Biochemist: The target is the bacterial sulfur carrier protein ThiS, with this sequence: MRITLNGKLEDLPDSMMVGALVDRLGLGERQSGVAVAVNDCVVPRSQWPNTRLEEGDRVELVGAVSGG

The starting minibinder has this sequence: SFSRRMRVLAKLIAEEVLEEANFDEEIVEIGKKFIKAIKDDDRDAAKEVGKPLKKKAKKQDGVDAELIVAIVTKFLKELQ

Co-folded model of the target and the binder:
């Protein structure tokens, strides 16, 4: 499936949850310092395992520190 | 007016970060003014409040303060 992540097109596996996207970006080990919105709606951390990404979704994802 | 992405960044601050983080009261107060300026569609106020919000958040330790810095930095970049 194809989504917009932070304004850029990304190809992802189909039926991916928000939590899986965060893990894919190397941010899943943090308990805080990551914020996510899908289609202009904030997705709280508690809902990441239950929020499915769909074709054409617009995702904004911000992490506090990317250490390198 | 603000772009769609800028309004989403503001929502992340208002609904996620400020509600879940343990910040100094000053940062919370400035953050609320920042959100109000964006709700009021006031670009000048948002810029004038966003700069000190970023500056004060940089002085506080913690990943949540760093997240405020990251979000506000993205927002101010889009505003230019």
């Amino acid at each position: 499936m194809r989504i917009t992540l932070n304004g850029k097109l990304e190809d992802l596996p189909d039926s991916m949850m928000v939590g899986a996207l965060v893990d894919r970006l190397g941010l899943g080990e943090r308990q805080s310092g990551v914020a996510v919105a899908v289609n202009d709606c904030v997705v709280p951390r508690s809902q990441w395992p239950n929020t499915r990404l769909e074709e054409g979704d617009r995702v904004e994802l911000v992490g506090a520190v990317s250490g390198g | 007016s603000f772009s769609r992405r800028m309004r989403v960044l503001a929502k992340l601050i208002a609904e996620e970060v400020l509600e879940e983080a343990n910040f100094d009261e000053e940062i919370v107060e400035i953050g609320k003014k920042f959100i109000k300026a964006i709700k009021d569609d006031d670009r000048d106020a948002a810029k004038e409040v966003g700069k000190p919000l970023k500056k004060k958040a940089k002085k506080q330790d913690g990943v949540d303060a760093e997240l405020i810095v990251a979000i506000v930095t993205k927002f101010l970049k889009e505003l230019q």

Structural biologist: All the structures and binding effects we discuss are computed predictions, and none is a laboratory measurement.

Biochemist: The first design makes Val8Thr and Glu15His in the binder's helix 1. Val8 rests against target Asp40 and Glu60, and Glu15 against target Val42. What happens?

Structural biologist: The pair is computed to be favorable and becomes the reference, the best design so far, on which the next is built. Thr8 stays against Glu60 and hydrogen-bonds to Asp40. His15 still meets Val42, though binder Glu16 no longer does. A hydroxyl plausibly suits these acidic neighbors better than a methyl, but either mutation could be responsible.

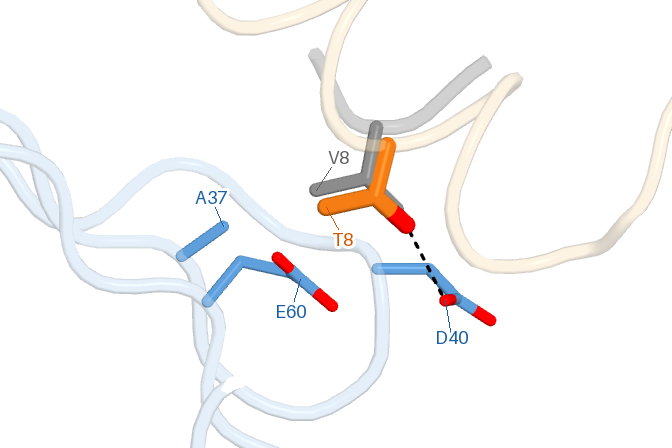
Val8Thr beside target Ala37, Asp40 and Glu60, with the old side chain gray, the new one orange and target residues blue. These views use one predicted model apiece and draw its polar contacts as dashes; some don't hold up in repeat predictions, and the text doesn't count them.

Biochemist: Next come Glu26Lys, Glu66Gln and Lys74Gln. Glu26, in helix 2, has no lasting target contact. In helix 4, Glu66 grazes target Ala64, and Lys74 grazes target Asn6, Leu61 and Val62.

Structural biologist: These are computed to be neutral, so the reference stands. Gln66 brushes Ala64 and Val65, while Lys26 and Gln74 hold no contact. The charges at these peripheral positions seem to matter little.

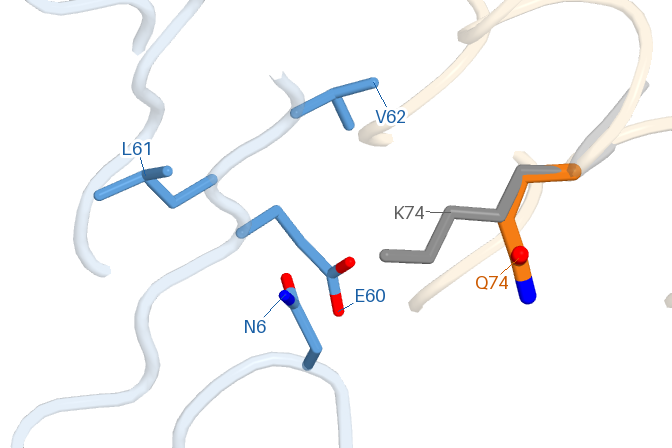
Lys74Gln with target Asn6, Glu60, Leu61 and Val62.

Biochemist: What about Glu66Gln with Ala21Asp and Gly50Ala? Binder Ala21, in a loop, and Gly50, in helix 3, don't engage the target.

Structural biologist: That combination is computed to be favorable and is the new reference. Gln66 only skims target Ala64, as glutamate did, and the other two stay off the interface, so contacts don't explain the gain. Alanine may stabilize the helix better than glycine.

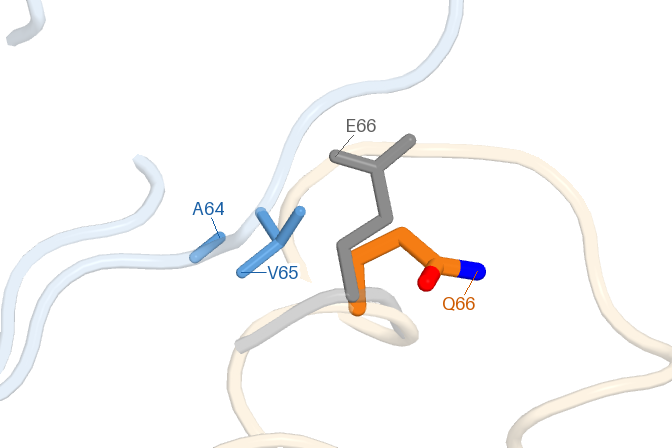
Glu66Gln near target Ala64 and Val65.

Biochemist: Now Leu12Phe, Leu67Ser and Lys74Arg. Leu12, in helix 1, covers target Ala35, Val36, Ala37 and Val42. Leu67, in helix 4, covers target Gly33, Val34, Ala35, Val62 and Gly63, and Lys74 now leans on Val62.

Structural biologist: This design is computed to be strongly unfavorable and is dropped. Phe12 keeps leucine's partners and reaches Glu60 and Val62, but Ser67 retains only Gly33. Arg74 brushes Leu61 and Val62, and binder Arg5 leaves target Gly7. A small polar serine probably leaves the hydrophobic patch poorly covered, though its effect isn't isolated.

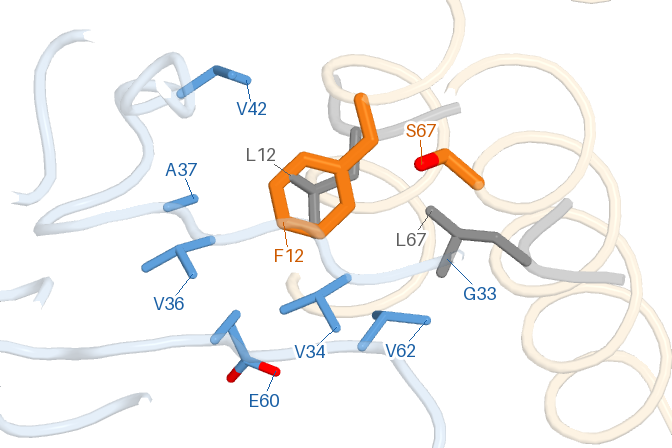
Leu12Phe and Leu67Ser with target Gly33, Val34, Val36, Ala37, Val42, Glu60 and Val62.

Biochemist: And Leu67Phe, on that same patch, with Arg5Thr? Arg5, in helix 1, lies against target Asn6, Gly7 and Glu60, with a hydrogen bond to the Asn6 backbone and a salt bridge to Glu60.

Structural biologist: The result is computed to be strongly unfavorable, and we keep the reference. The binder can't be placed reliably, so there are no new contacts to read. Threonine lacks arginine's reach and charge, and phenylalanine may fit the patch poorly.

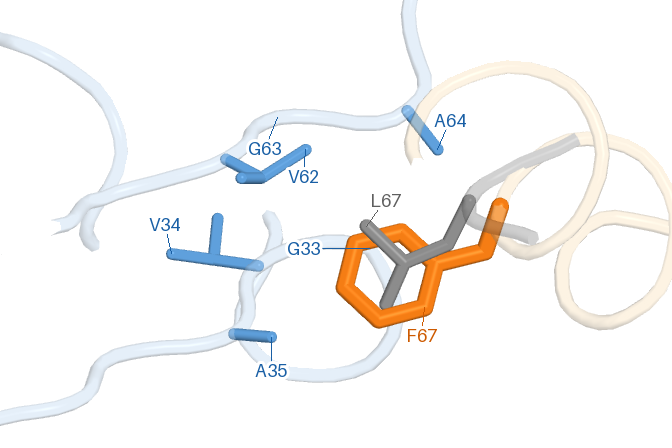
Leu67Phe with target Gly33, Val34, Ala35, Val62, Gly63 and Ala64.

Biochemist: How do Leu9Trp and Leu12Tyr fare? Leu9, in helix 1, lightly touches target Glu60 and Val62, while Leu12 sits on the Ala35 to Ala37 strand and Val42.

Structural biologist: They are computed to be strongly unfavorable and are discarded. The binder shifts, and Trp9 takes over Leu12's patch, also meeting Val62 and hydrogen-bonding to Glu60. Tyr12 keeps only Ala35 and Val42. Binder Thr8 gains a hydrogen bond to the Asp40 backbone, but Arg4 loses its salt bridge to target Asp40, and Arg5 no longer rests against Asn6. The rings together seem too bulky for the original arrangement.

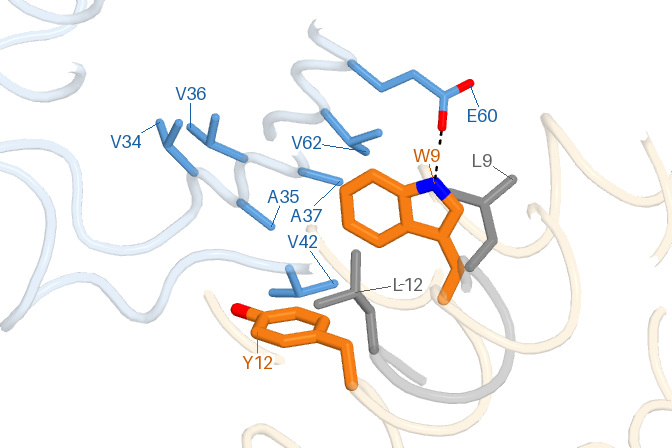
Leu9Trp and Leu12Tyr, with the old binder overlaid on the new pose, beside target Val34 to Ala37, Val42, Glu60 and Val62.

Biochemist: Then Met6Ala in helix 1 and Glu19Asn in a loop. Neither original residue has a stable target contact.

Structural biologist: Together they are computed to be favorable, and both enter the reference. Ala6 and Asn19 don't engage the target either, so the contacts offer no explanation.

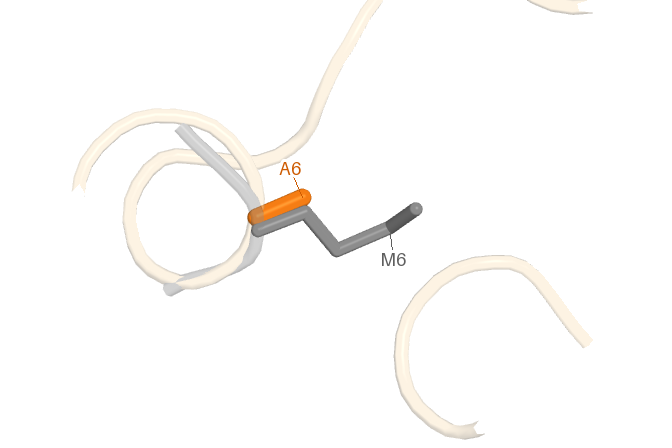
Met6Ala, with no target residue near enough to draw.

Biochemist: Next are Arg4His and Lys11Gln, in helix 1. Arg4 forms its salt bridge with target Asp40 while lying against the like-charged target Arg58. Lys11 hydrogen-bonds to the Asp40 backbone.

Structural biologist: This pair is computed to be unfavorable, so it isn't kept. His4 touches only Arg58, and Gln11 merely skims Asp40, Cys41 and Val42. Binder Val63 also loses target Gly33. Giving up the bonds to Asp40 probably outweighs any relief of repulsion from Arg58.

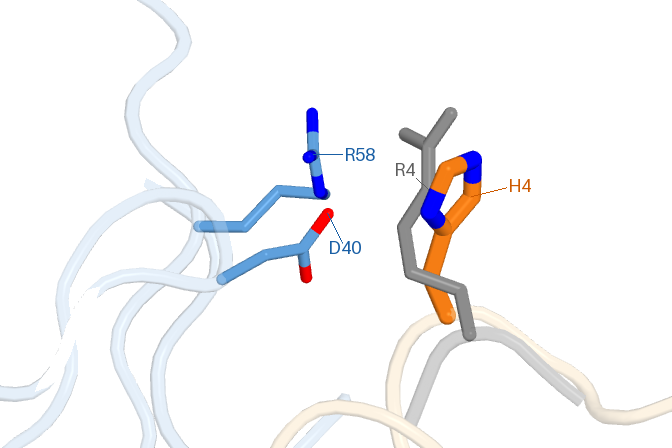
Arg4His with target Asp40 and Arg58.

Biochemist: What of Glu48Asp with Lys74Gln? Glu48, in helix 3, is off the interface, and Lys74 rests on target Val62.

Structural biologist: Their effect is computed to be neutral, leaving the reference as it is. Neither new residue holds a target contact, and binder Val63 loses Gly33. Both that contact and Lys74's appear dispensable.

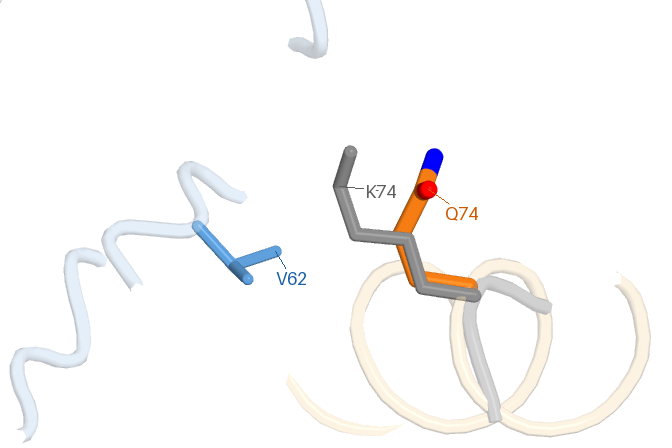
Lys74Gln beside target Val62.

Biochemist: Now Thr8Asn and Val63Ala. Thr8 hydrogen-bonds to target Asp40 and touches Glu60. Val63, in helix 4, lies against target Ser32 and Gly33.

Structural biologist: These are computed to be strongly unfavorable and are set aside. Asn8 meets Ala37 and Glu60 and bonds to the Asp40 backbone, while Ala63 only brushes Ser32, Gly33 and Ala64. Polarity alone may not be enough at position 8, or alanine may be too small at 63. This design can't separate the two.

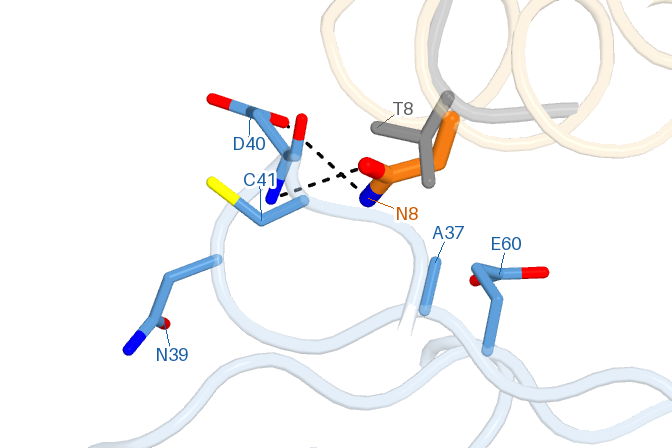
Thr8Asn with target Ala37, Asn39, Asp40, Cys41 and Glu60.

Biochemist: What about Leu9Pro with Leu67Met? Leu9 grazes target Glu60 and Val62, and Leu67 covers the patch around target Val34 and Val62.

Structural biologist: The design is computed to be strongly unfavorable, with no trustworthy placement of the binder, and the reference stays. Proline lacks the backbone hydrogen a helix needs and may disrupt helix 1, so this says little about methionine itself.

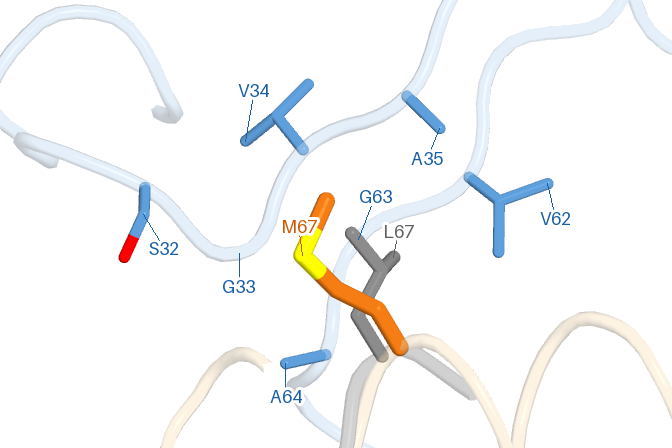
Leu67Met, overlaid on the earlier design's pose, with target Ser32 to Ala35 and Val62 to Ala64.

Biochemist: Next, Leu9Met, Leu12Met and Ile71Lys. Leu9 is at the edge of target Glu60 and Val62, Leu12 covers Ala35 to Ala37 and Val42, and Ile71, in helix 4, contacts target Val62.

Structural biologist: The trio is computed to be strongly unfavorable and is abandoned. Again the binding geometry is too uncertain to interpret. Lysine would put a charge against nonpolar Val62, and flexible methionines may fit less snugly than leucines.

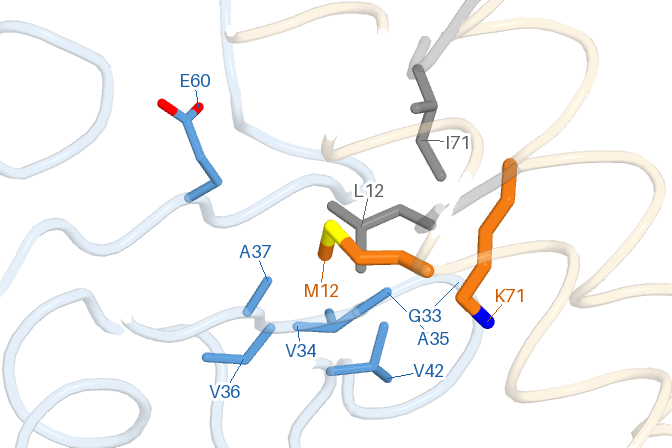
Leu12Met and Ile71Lys with target Gly33 to Ala37, Val42 and Glu60.

Biochemist: And Glu20Ser, Glu25Asp and Gln66Glu? Binder Glu20, in a loop, and Glu25, in helix 2, have no regular target partners. Gln66 skims target Ala64.

Structural biologist: This is computed to be neutral, and the reference is unchanged. Ser20 and Asp25 stay off the interface, Glu66 still skims Ala64, and binder Val63 loses Gly33. Position 66 seems to accept either side chain, so the earlier gain may have come from Ala21Asp or Gly50Ala.

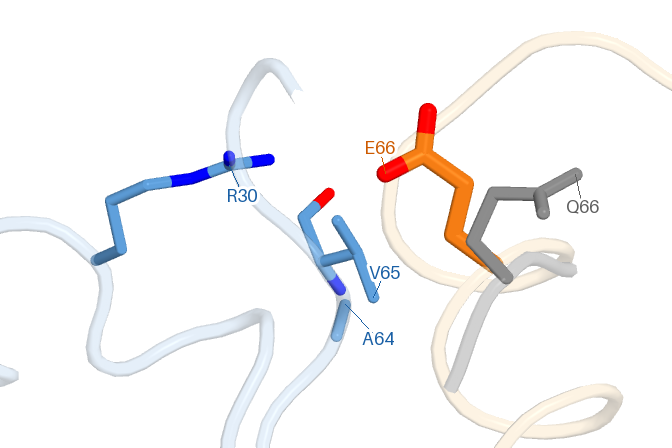
Gln66Glu near target Arg30, Ala64 and Val65.

Biochemist: Then Val17Leu in helix 1 and Val28Ile in helix 2. Neither valine has a persistent target contact.

Structural biologist: The two are computed to be favorable and are carried into the reference. Leu17 and Ile28 don't engage the target either. Slightly larger hydrophobic side chains might fill out the binder's own fold, but the interface contacts give no reason.

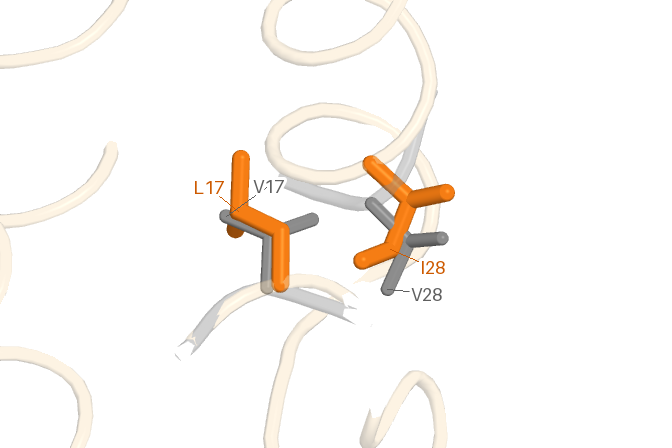
Val17Leu and Val28Ile, with no target residue close enough to show.

Biochemist: How about Arg4Trp and Arg5Lys? Arg4 pairs with target Asp40 beside Arg58, and Arg5 bonds to target Glu60 and the Asn6 backbone while touching Gly7.

Structural biologist: They are computed to be unfavorable and aren't adopted. Trp4 touches only Arg58, and Lys5 only Glu60. The salt bridges and the hydrogen bond are gone, which likely explains the loss. Lysine keeps the charge, but here it doesn't reproduce the bonds of arginine's broader guanidinium group.

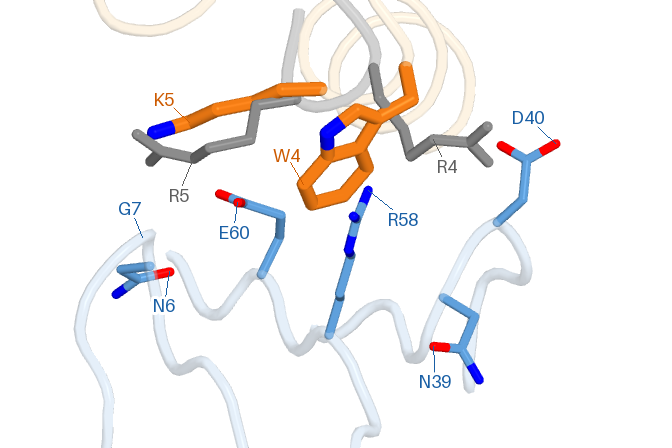
Arg5Lys and Arg4Trp with target Asn6, Gly7, Asn39, Asp40, Arg58 and Glu60.

Biochemist: Now Leu12Phe, His15Tyr and Leu67His. The leucines cover their nonpolar patches on either side of target Ala35, and His15 touches target Val42.

Structural biologist: This set is computed to be unfavorable, so the reference holds. Phe12 adds Glu60 and Val62, and Tyr15 adds Pro44. His67 keeps leucine's partners, adds Ala64 and hydrogen-bonds to the backbones of Gly33 and Val62. Yet binder Arg5 no longer lies against Asn6 and Gly7. The rings may nudge helix 1, or burying a polar histidine may cost more than its bonds return.

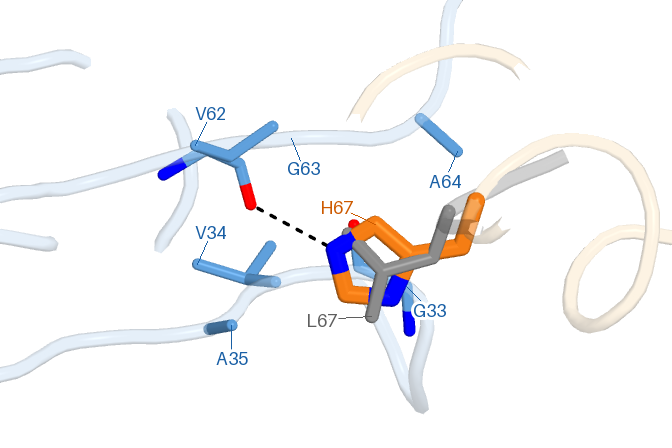
Leu67His with target Gly33, Val34, Ala35, Val62, Gly63 and Ala64.

Biochemist: Which design is best overall?

Structural biologist: The one that adds Val17Leu and Val28Ile to the earlier Val8Thr, Glu15His, Ala21Asp, Gly50Ala, Glu66Gln, Met6Ala and Glu19Asn. It is computed to be far more favorable than the start, with a confidently predicted interface. Its sequence is: SFSRRARTLAKLIAHELLNEDNFDEEIIEIGKKFIKAIKDDDRDAAKEVAKPLKKKAKKQDGVDAQLIVAIVTKFLKELQ

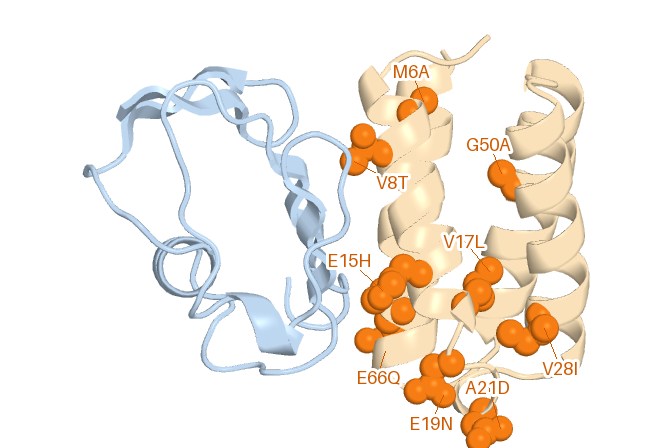
The whole final complex, with the target pale blue, the binder pale orange and the side chains that differ from the start as orange spheres.

Biochemist: So what does ThiS want from a binder?

Structural biologist: The predictions favor an aliphatic center on helices 1 and 4: binder Leu12 over target Ala35 to Ala37 and Val42, Leu67 over Gly33 to Ala35, Val62 and Gly63, and Ile71 against Val62. Binder Val63 and His15 flank it, at target Ser32 and Val42. Alongside, they favor long basic side chains and a small hydroxyl, with binder Arg4, Thr8 and Lys11 bonding to target Asp40, and Arg5 to Glu60 and the Asn6 backbone. Binder positions 66 and 74 look tolerant, and mutations off the interface can help.

They disfavor designs that replace those arginines, put proline in helix 1, or bring rings, polar groups or charges into the center, even when contacts are gained. Since the mutations come in groups, these preferences remain inferences about individual positions.